Changing an antibody Fv against the PhiH1 repressor-like protein

The target is the PhiH1 repressor-like protein from Halobacteria: MDESTTDASDEPAAETESENEAEQETDAEWMDPADKPILEFLQSEDAFEPSQLDEAGLCPGNFGAYRCRELTKYGLLNNPMTGVYEVSERGEQYLDGELDPSELEPDE

The starting Fv, with heavy (HC) and light (LC) chains each numbered sequentially: VH: QITLKESGPTLVKPTQTLTLTCTVSGFSLTDYLVNWIRQPPGKALEWLGVIDETGSTIYNAAFMSRLTITKDNSKNQVVLTMNNMDPVDTATYYCARFEDLSGSYQLDYWGQGTLVTVSS VL: DIQMTQSPSSLSASVGDRVTITCKASQDIFDTLAWYQQKPGKAPKLLIYDASTRATGVPDRFSGSGYGTDFTFTISSLQPEDIATYFCQQNLLSNLTFGQGTKLEIK

All the structures and binding outcomes here come from a model, and none has been measured.

The first step changes HC serine 104 to aspartate in CDR-H3 and LC leucine 92 to asparagine in CDR-L3. Under this pair, predicted binding is far worse than for the parent, meaning the best design so far. HC Ser104 hydrogen-bonds to target Arg69, and LC Leu92 rests against target Asn62, Ala65 and Tyr66. The variant cannot be placed reliably, and neither change can be blamed alone, so the starting design stays.

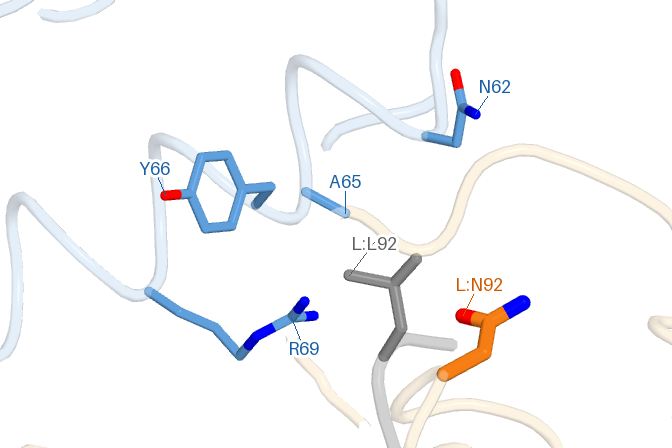
LC leucine 92 to asparagine, with the old side chain gray, the new one orange, and target Asn62, Ala65, Tyr66 and Arg69 blue. The close-ups each come from a single predicted structure, whose polar contacts are dashed; the description keeps to bonds found in a majority of the models.

Next is LC phenylalanine 30 to isoleucine in CDR-L1. The computed verdict is a large loss. The parent's ring lies against Asn62, Phe63 and Tyr66 on a target helix, whereas isoleucine gives no trustworthy complex. Hydrophobicity alone seems insufficient; this aromatic patch probably suits a broad, flat partner.

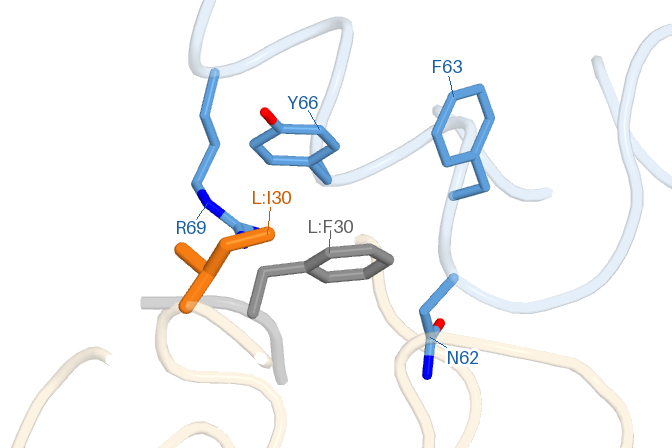
LC phenylalanine 30 to isoleucine, with target Asn62, Phe63, Tyr66 and Arg69.

Combining LC phenylalanine 30 to threonine with LC leucine 92 to valine seems to diminish predicted affinity sharply. Both parent residues cover target Asn62 and Tyr66, and both replacements are shorter and beta-branched. They may leave the helix poorly covered, though the variant's placement is too uncertain to show it.

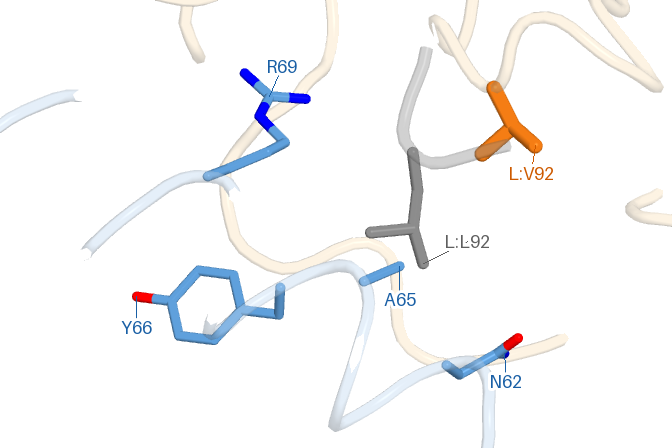
LC leucine 92 to valine, overlaid on the parent's pose, with target Asn62, Ala65, Tyr66 and Arg69.

With HC glutamine 106 to threonine in CDR-H3, modelled binding holds steady, and the parent stays. Glutamine only grazes target Arg69, and threonine makes no consistent contact. Elsewhere, packing appears at target Thr82 and Tyr66, while packing at Asn79 and a hydrogen bond to Asn62 disappear, perhaps an even trade.

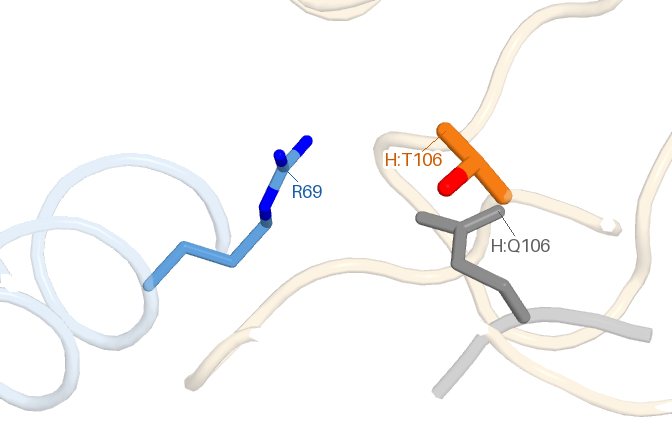
HC glutamine 106 to threonine, with target Arg69.

Checked in silico, LC leucine 92 to glutamine looks like a major downgrade. Leucine's fit against target Asn62, Ala65 and Tyr66 gives way to an uncertain binding mode. As a lone change, this suggests that a polar amide is a poor substitute for branched hydrocarbon here.

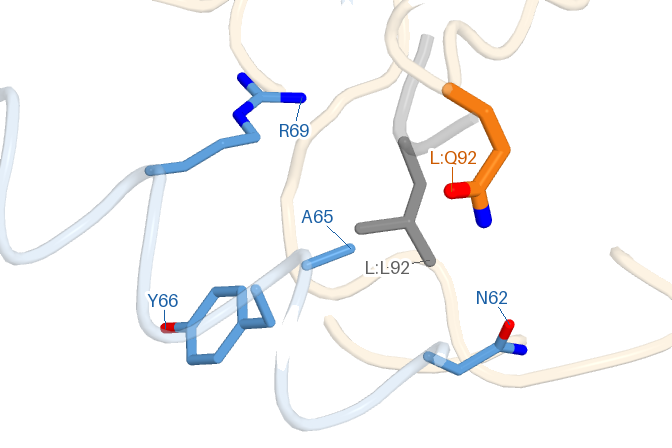
LC leucine 92 to glutamine, overlaid on the parent's pose, with target Asn62, Ala65, Tyr66 and Arg69.

Under HC serine 56 to glycine in CDR-H2, predicted binding is essentially unaffected. Either residue just brushes target Met81, so the hydroxyl probably contributes little. LC Asn91 loses its backbone hydrogen bond to target Arg69 without evident cost. The change is not kept.

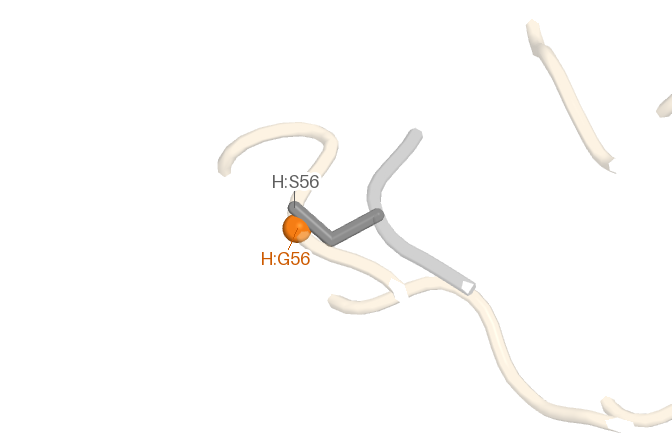
HC serine 56 to glycine, with no target residue near enough to draw.

For LC aspartate 31 to isoleucine in CDR-L1, the computed verdict is a heavy loss. Aspartate makes only a glancing contact with target Tyr66, and the variant has no dependable placement. The contacts do not explain an effect this large.

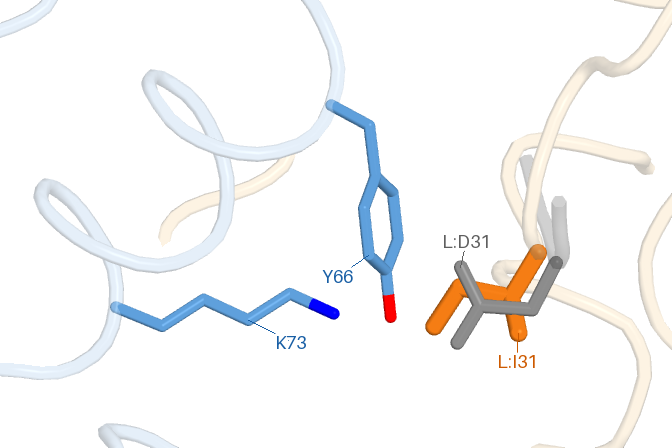
LC aspartate 31 to isoleucine, overlaid on the parent's pose, with target Tyr66 and Lys73.

Changing LC asparagine 91 to tryptophan in CDR-L3 seems to cut predicted affinity severely. Asparagine hydrogen-bonds to target Arg69 through both backbone and side chain. Tryptophan yields no convincing complex, plausibly because the indole crowds the arginine and offers it no side-chain oxygen.

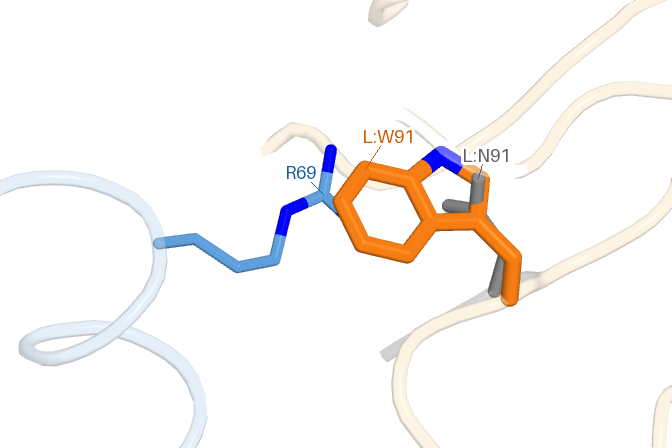
LC asparagine 91 to tryptophan, overlaid on the parent's pose, with target Arg69.

With LC leucine 92 to tryptophan and LC leucine 93 to tyrosine, modelled binding deteriorates greatly versus the parent. LC Leu92 sits against the target helix, while LC Leu93 only skims target Asn62, Ala65 and Thr82. Two large rings may overfill the space, but the geometry is unreliable and their effects cannot be separated.

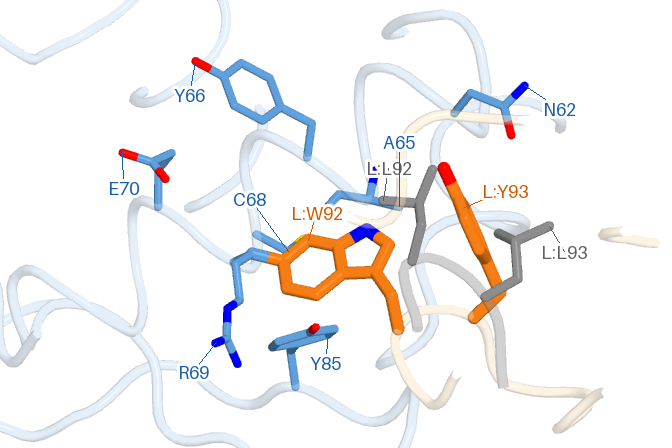
LC leucine 92 to tryptophan and leucine 93 to tyrosine, with target residues including Asn62, Ala65, Tyr66 and Arg69.

On its own, LC leucine 92 to valine looks like a downgrade in silico. The loss is milder than with glutamine, although the complex is again uncertain. Valine stays hydrophobic but is a carbon shorter, so reaching target Asn62, Ala65 and Tyr66 probably matters too. The starting design remains the parent.

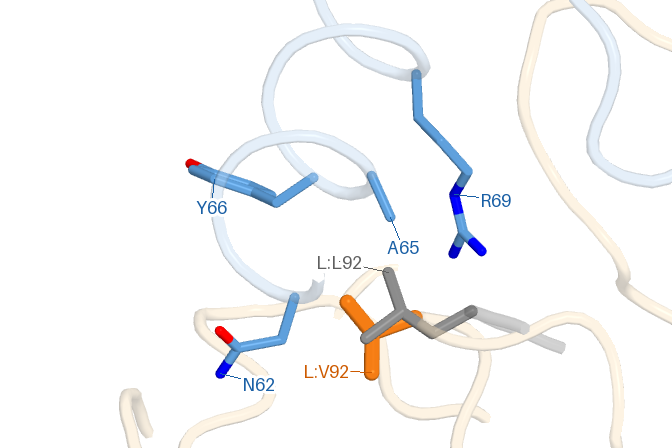
LC leucine 92 to valine, with target Asn62, Ala65, Tyr66 and Arg69.

Under LC asparagine 91 to aspartate, predicted binding is better. The backbone hydrogen bond to target Arg69 survives, and the side-chain hydrogen bond becomes a salt bridge. Adding a complementary charge with almost the same shape is the likely benefit. Packing also shifts: HC Ser56, HC Ile58 and LC Thr32 settle against target Met81, Thr82 and Tyr66 respectively, while HC Phe98 eases off Thr82 and HC Tyr105 off Asn79. This becomes the parent.

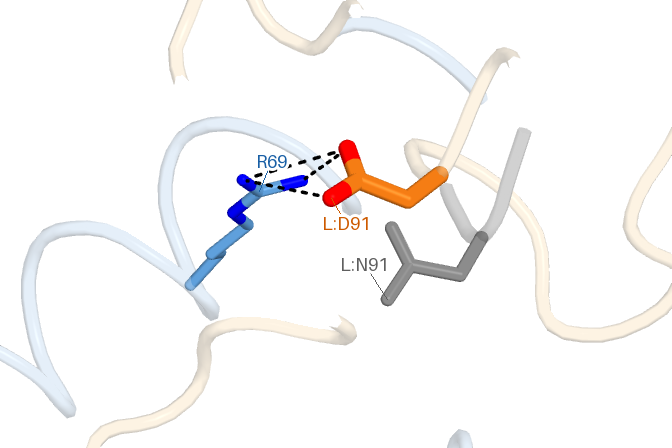
LC asparagine 91 to aspartate, with target Arg69.

The next step pairs LC aspartate 31 to arginine with LC aspartate 91 to arginine. The computed verdict is a large loss. LC Asp91 bridges to target Arg69, so reversing its charge probably brings repulsion. However, no reliable complex emerges, and LC Asp31, despite scarcely meeting target Tyr66, has already proved sensitive, so either change could be responsible.

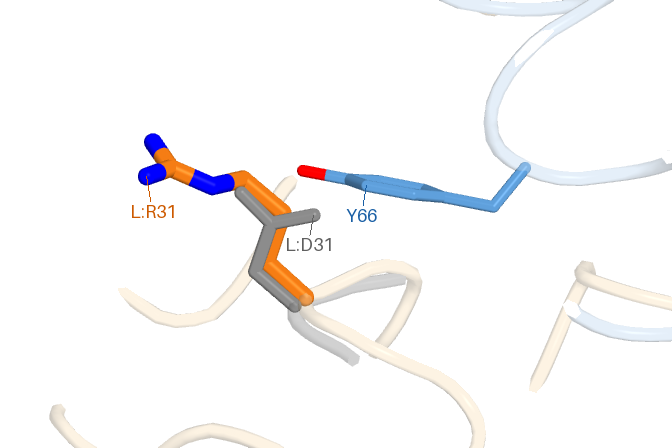
LC aspartate 31 to arginine, overlaid on the parent's pose, with target Tyr66.

Changing HC leucine 33 to asparagine in CDR-H1 seems to enhance predicted affinity. In the current parent, leucine hardly reaches Thr82 on a target loop, whereas asparagine hydrogen-bonds to it. HC Asp52 also gains hydrogen bonds to that threonine's backbone and side chain, while HC Ser56 loses its packing against target Met81. Giving the threonine polar partners appears to outweigh that loss. HC Asn33 joins LC Asp91 in the parent.

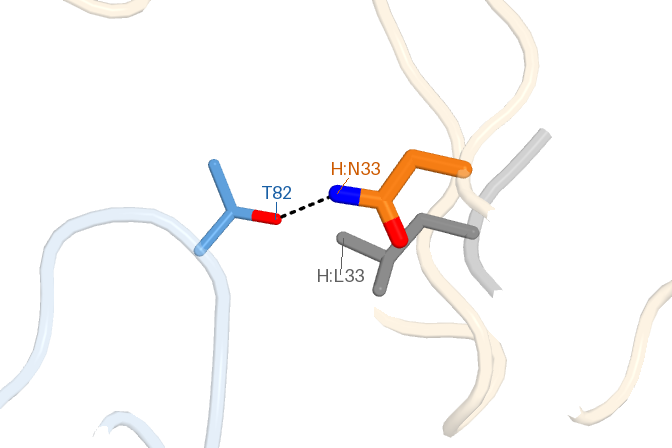
HC leucine 33 to asparagine, with target Thr82.

With HC serine 104 to valine, modelled binding holds about level. The hydrogen bond to target Arg69 gives way to faint contacts with Arg69, Lys73 and Glu108, and HC Thr54 picks up packing against target Met81. The serine's bond looks dispensable or compensated here, and the parent is retained.

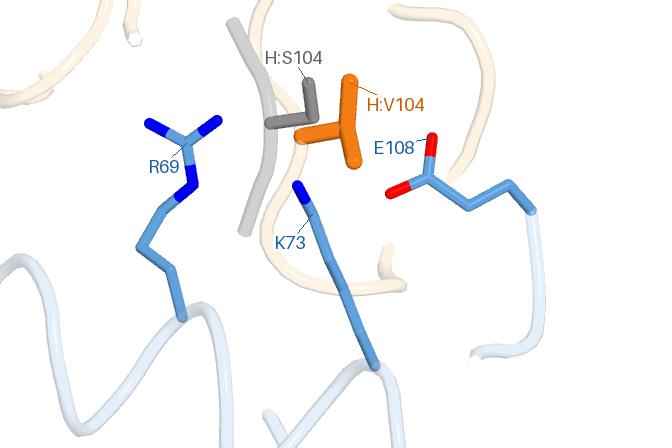
HC serine 104 to valine, with target Arg69, Lys73 and Glu108.

Checked together in silico, HC serine 102 to proline and LC aspartate 91 to glutamate look like an upgrade. In CDR-H3, serine lies against target Lys73, while proline meets Thr72 and Asn79 and may stiffen the binder's loop. The longer glutamate keeps the salt bridge to target Arg69 without the backbone hydrogen bond. LC Asp28 gains a backbone hydrogen bond to target Asn62, while HC Tyr105 and LC Thr32 lose packing against target Thr82 and Arg69 respectively. Neither change can claim the credit alone, and both go forward.

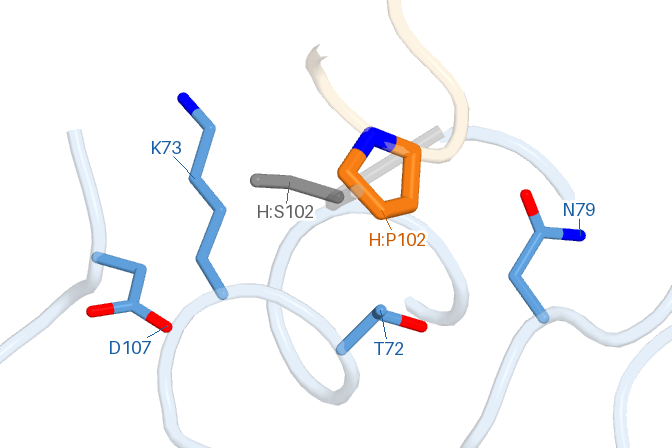
HC serine 102 to proline, with target Thr72, Lys73, Asn79 and Asp107.

Under HC leucine 101 to arginine in CDR-H3, predicted binding is about the same. Leucine leans on target Glu108; arginine forms a salt bridge with it but also approaches the positive charges of target Arg69 and Lys73. Attraction and repulsion plausibly cancel, and leucine stays.

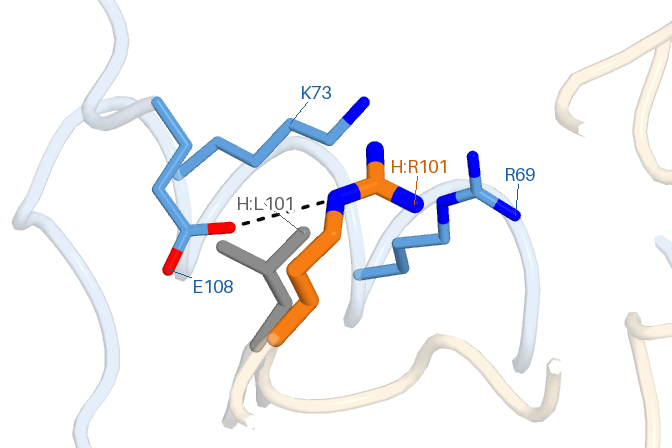
HC leucine 101 to arginine, with target Arg69, Lys73 and Glu108.

For HC serine 104 to valine with LC glutamate 91 to aspartate, the computed verdict is a loss. Valine trades the hydrogen bond to target Arg69 for packing, while aspartate keeps the salt bridge and restores the backbone bond. HC Gly103 and LC Thr32 also gain contacts with that arginine, so the contacts do not readily explain the decline. Valine's earlier neutrality hints that glutamate is preferable here, but that comparison involves a parent without HC Pro102. Neither change is kept.

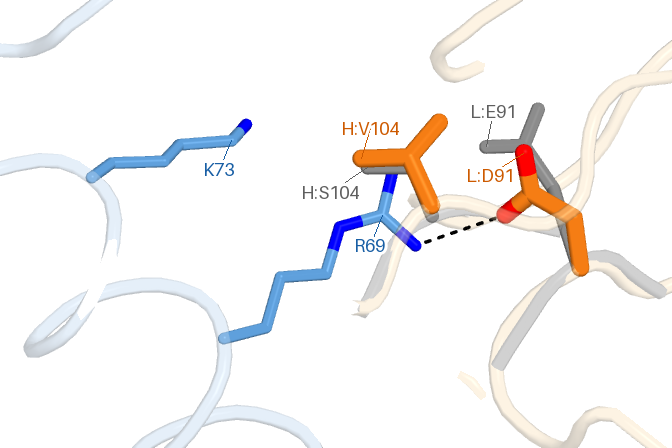
HC serine 104 to valine and LC glutamate 91 to aspartate, with target Arg69 and Lys73.

Combining HC tyrosine 105 to histidine in CDR-H3 with LC alanine 55 to histidine in CDR-L2 seems to diminish predicted affinity. Tyrosine lightly touches target Thr82, Gly83 and Tyr85, while neither histidine, nor the alanine, makes a lasting contact. HC Ser104 loses its hydrogen bond to target Arg69, although other contacts form with Arg69, Lys73 and Asn79. The tyrosine may help shape its loop, but the cause is not isolated. The parent stands.

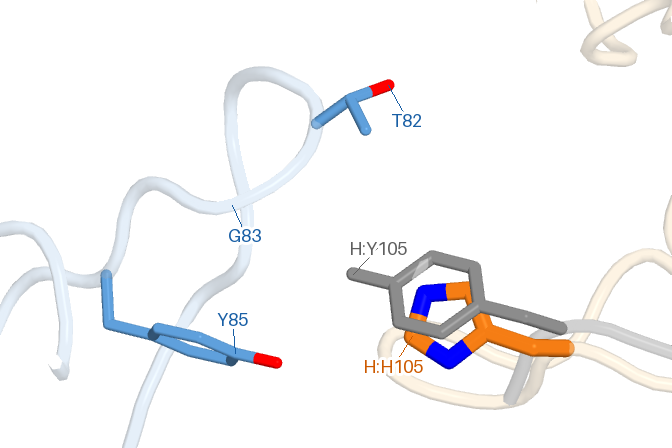
HC tyrosine 105 to histidine, with target Thr82, Gly83 and Tyr85.

The best design overall carries HC Asn33, HC Pro102 and LC Glu91, has a confidently modelled interface, and is predicted to bind far better than the start: VH: QITLKESGPTLVKPTQTLTLTCTVSGFSLTDYNVNWIRQPPGKALEWLGVIDETGSTIYNAAFMSRLTITKDNSKNQVVLTMNNMDPVDTATYYCARFEDLPGSYQLDYWGQGTLVTVSS VL: DIQMTQSPSSLSASVGDRVTITCKASQDIFDTLAWYQQKPGKAPKLLIYDASTRATGVPDRFSGSGYGTDFTFTISSLQPEDIATYFCQQELLSNLTFGQGTKLEIK

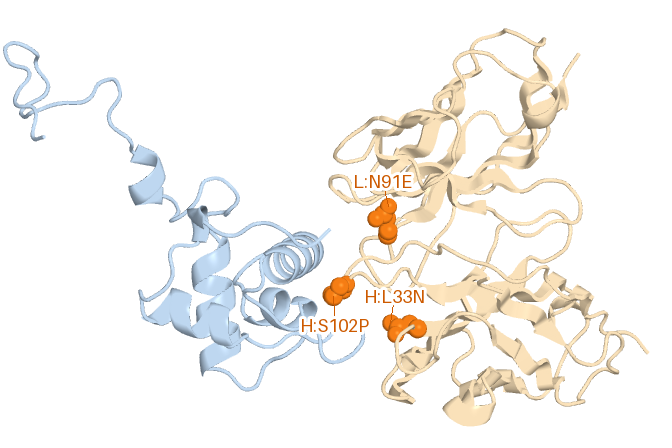
The whole final complex, with the target pale blue, the binder pale orange, and side chains that differ from the start as orange spheres.

For this target, the predictions favor an aromatic ring at LC 30 and leucine at LC 92, covering the helical surface around target Asn62 and Tyr66, with LC Gln27 and Asp28 hydrogen-bonding to Asn62. They favor acidic partners for target Arg69, namely LC Asp50 and a carboxylate at LC 91, best seen as glutamate together with HC Pro102 against target Thr72 and Asn79. At target Thr82, they favor hydrogen bonds from HC Asn33 and Asp52, with HC Ile58 packed alongside.

The same predictions argue against losing the ring at LC 30, shortening LC Leu92 or making it polar, putting tryptophan at LC 91, and replacing LC Asp31 despite its slight contact. Positive charge at LC 91, large rings at LC 92 and 93, and losing HC Tyr105 also look risky, though that evidence comes only from paired changes. The single changes tried at HC 56, 101, 104 and 106 bring no predicted gain, and even a new salt bridge may buy nothing when like charges sit beside it.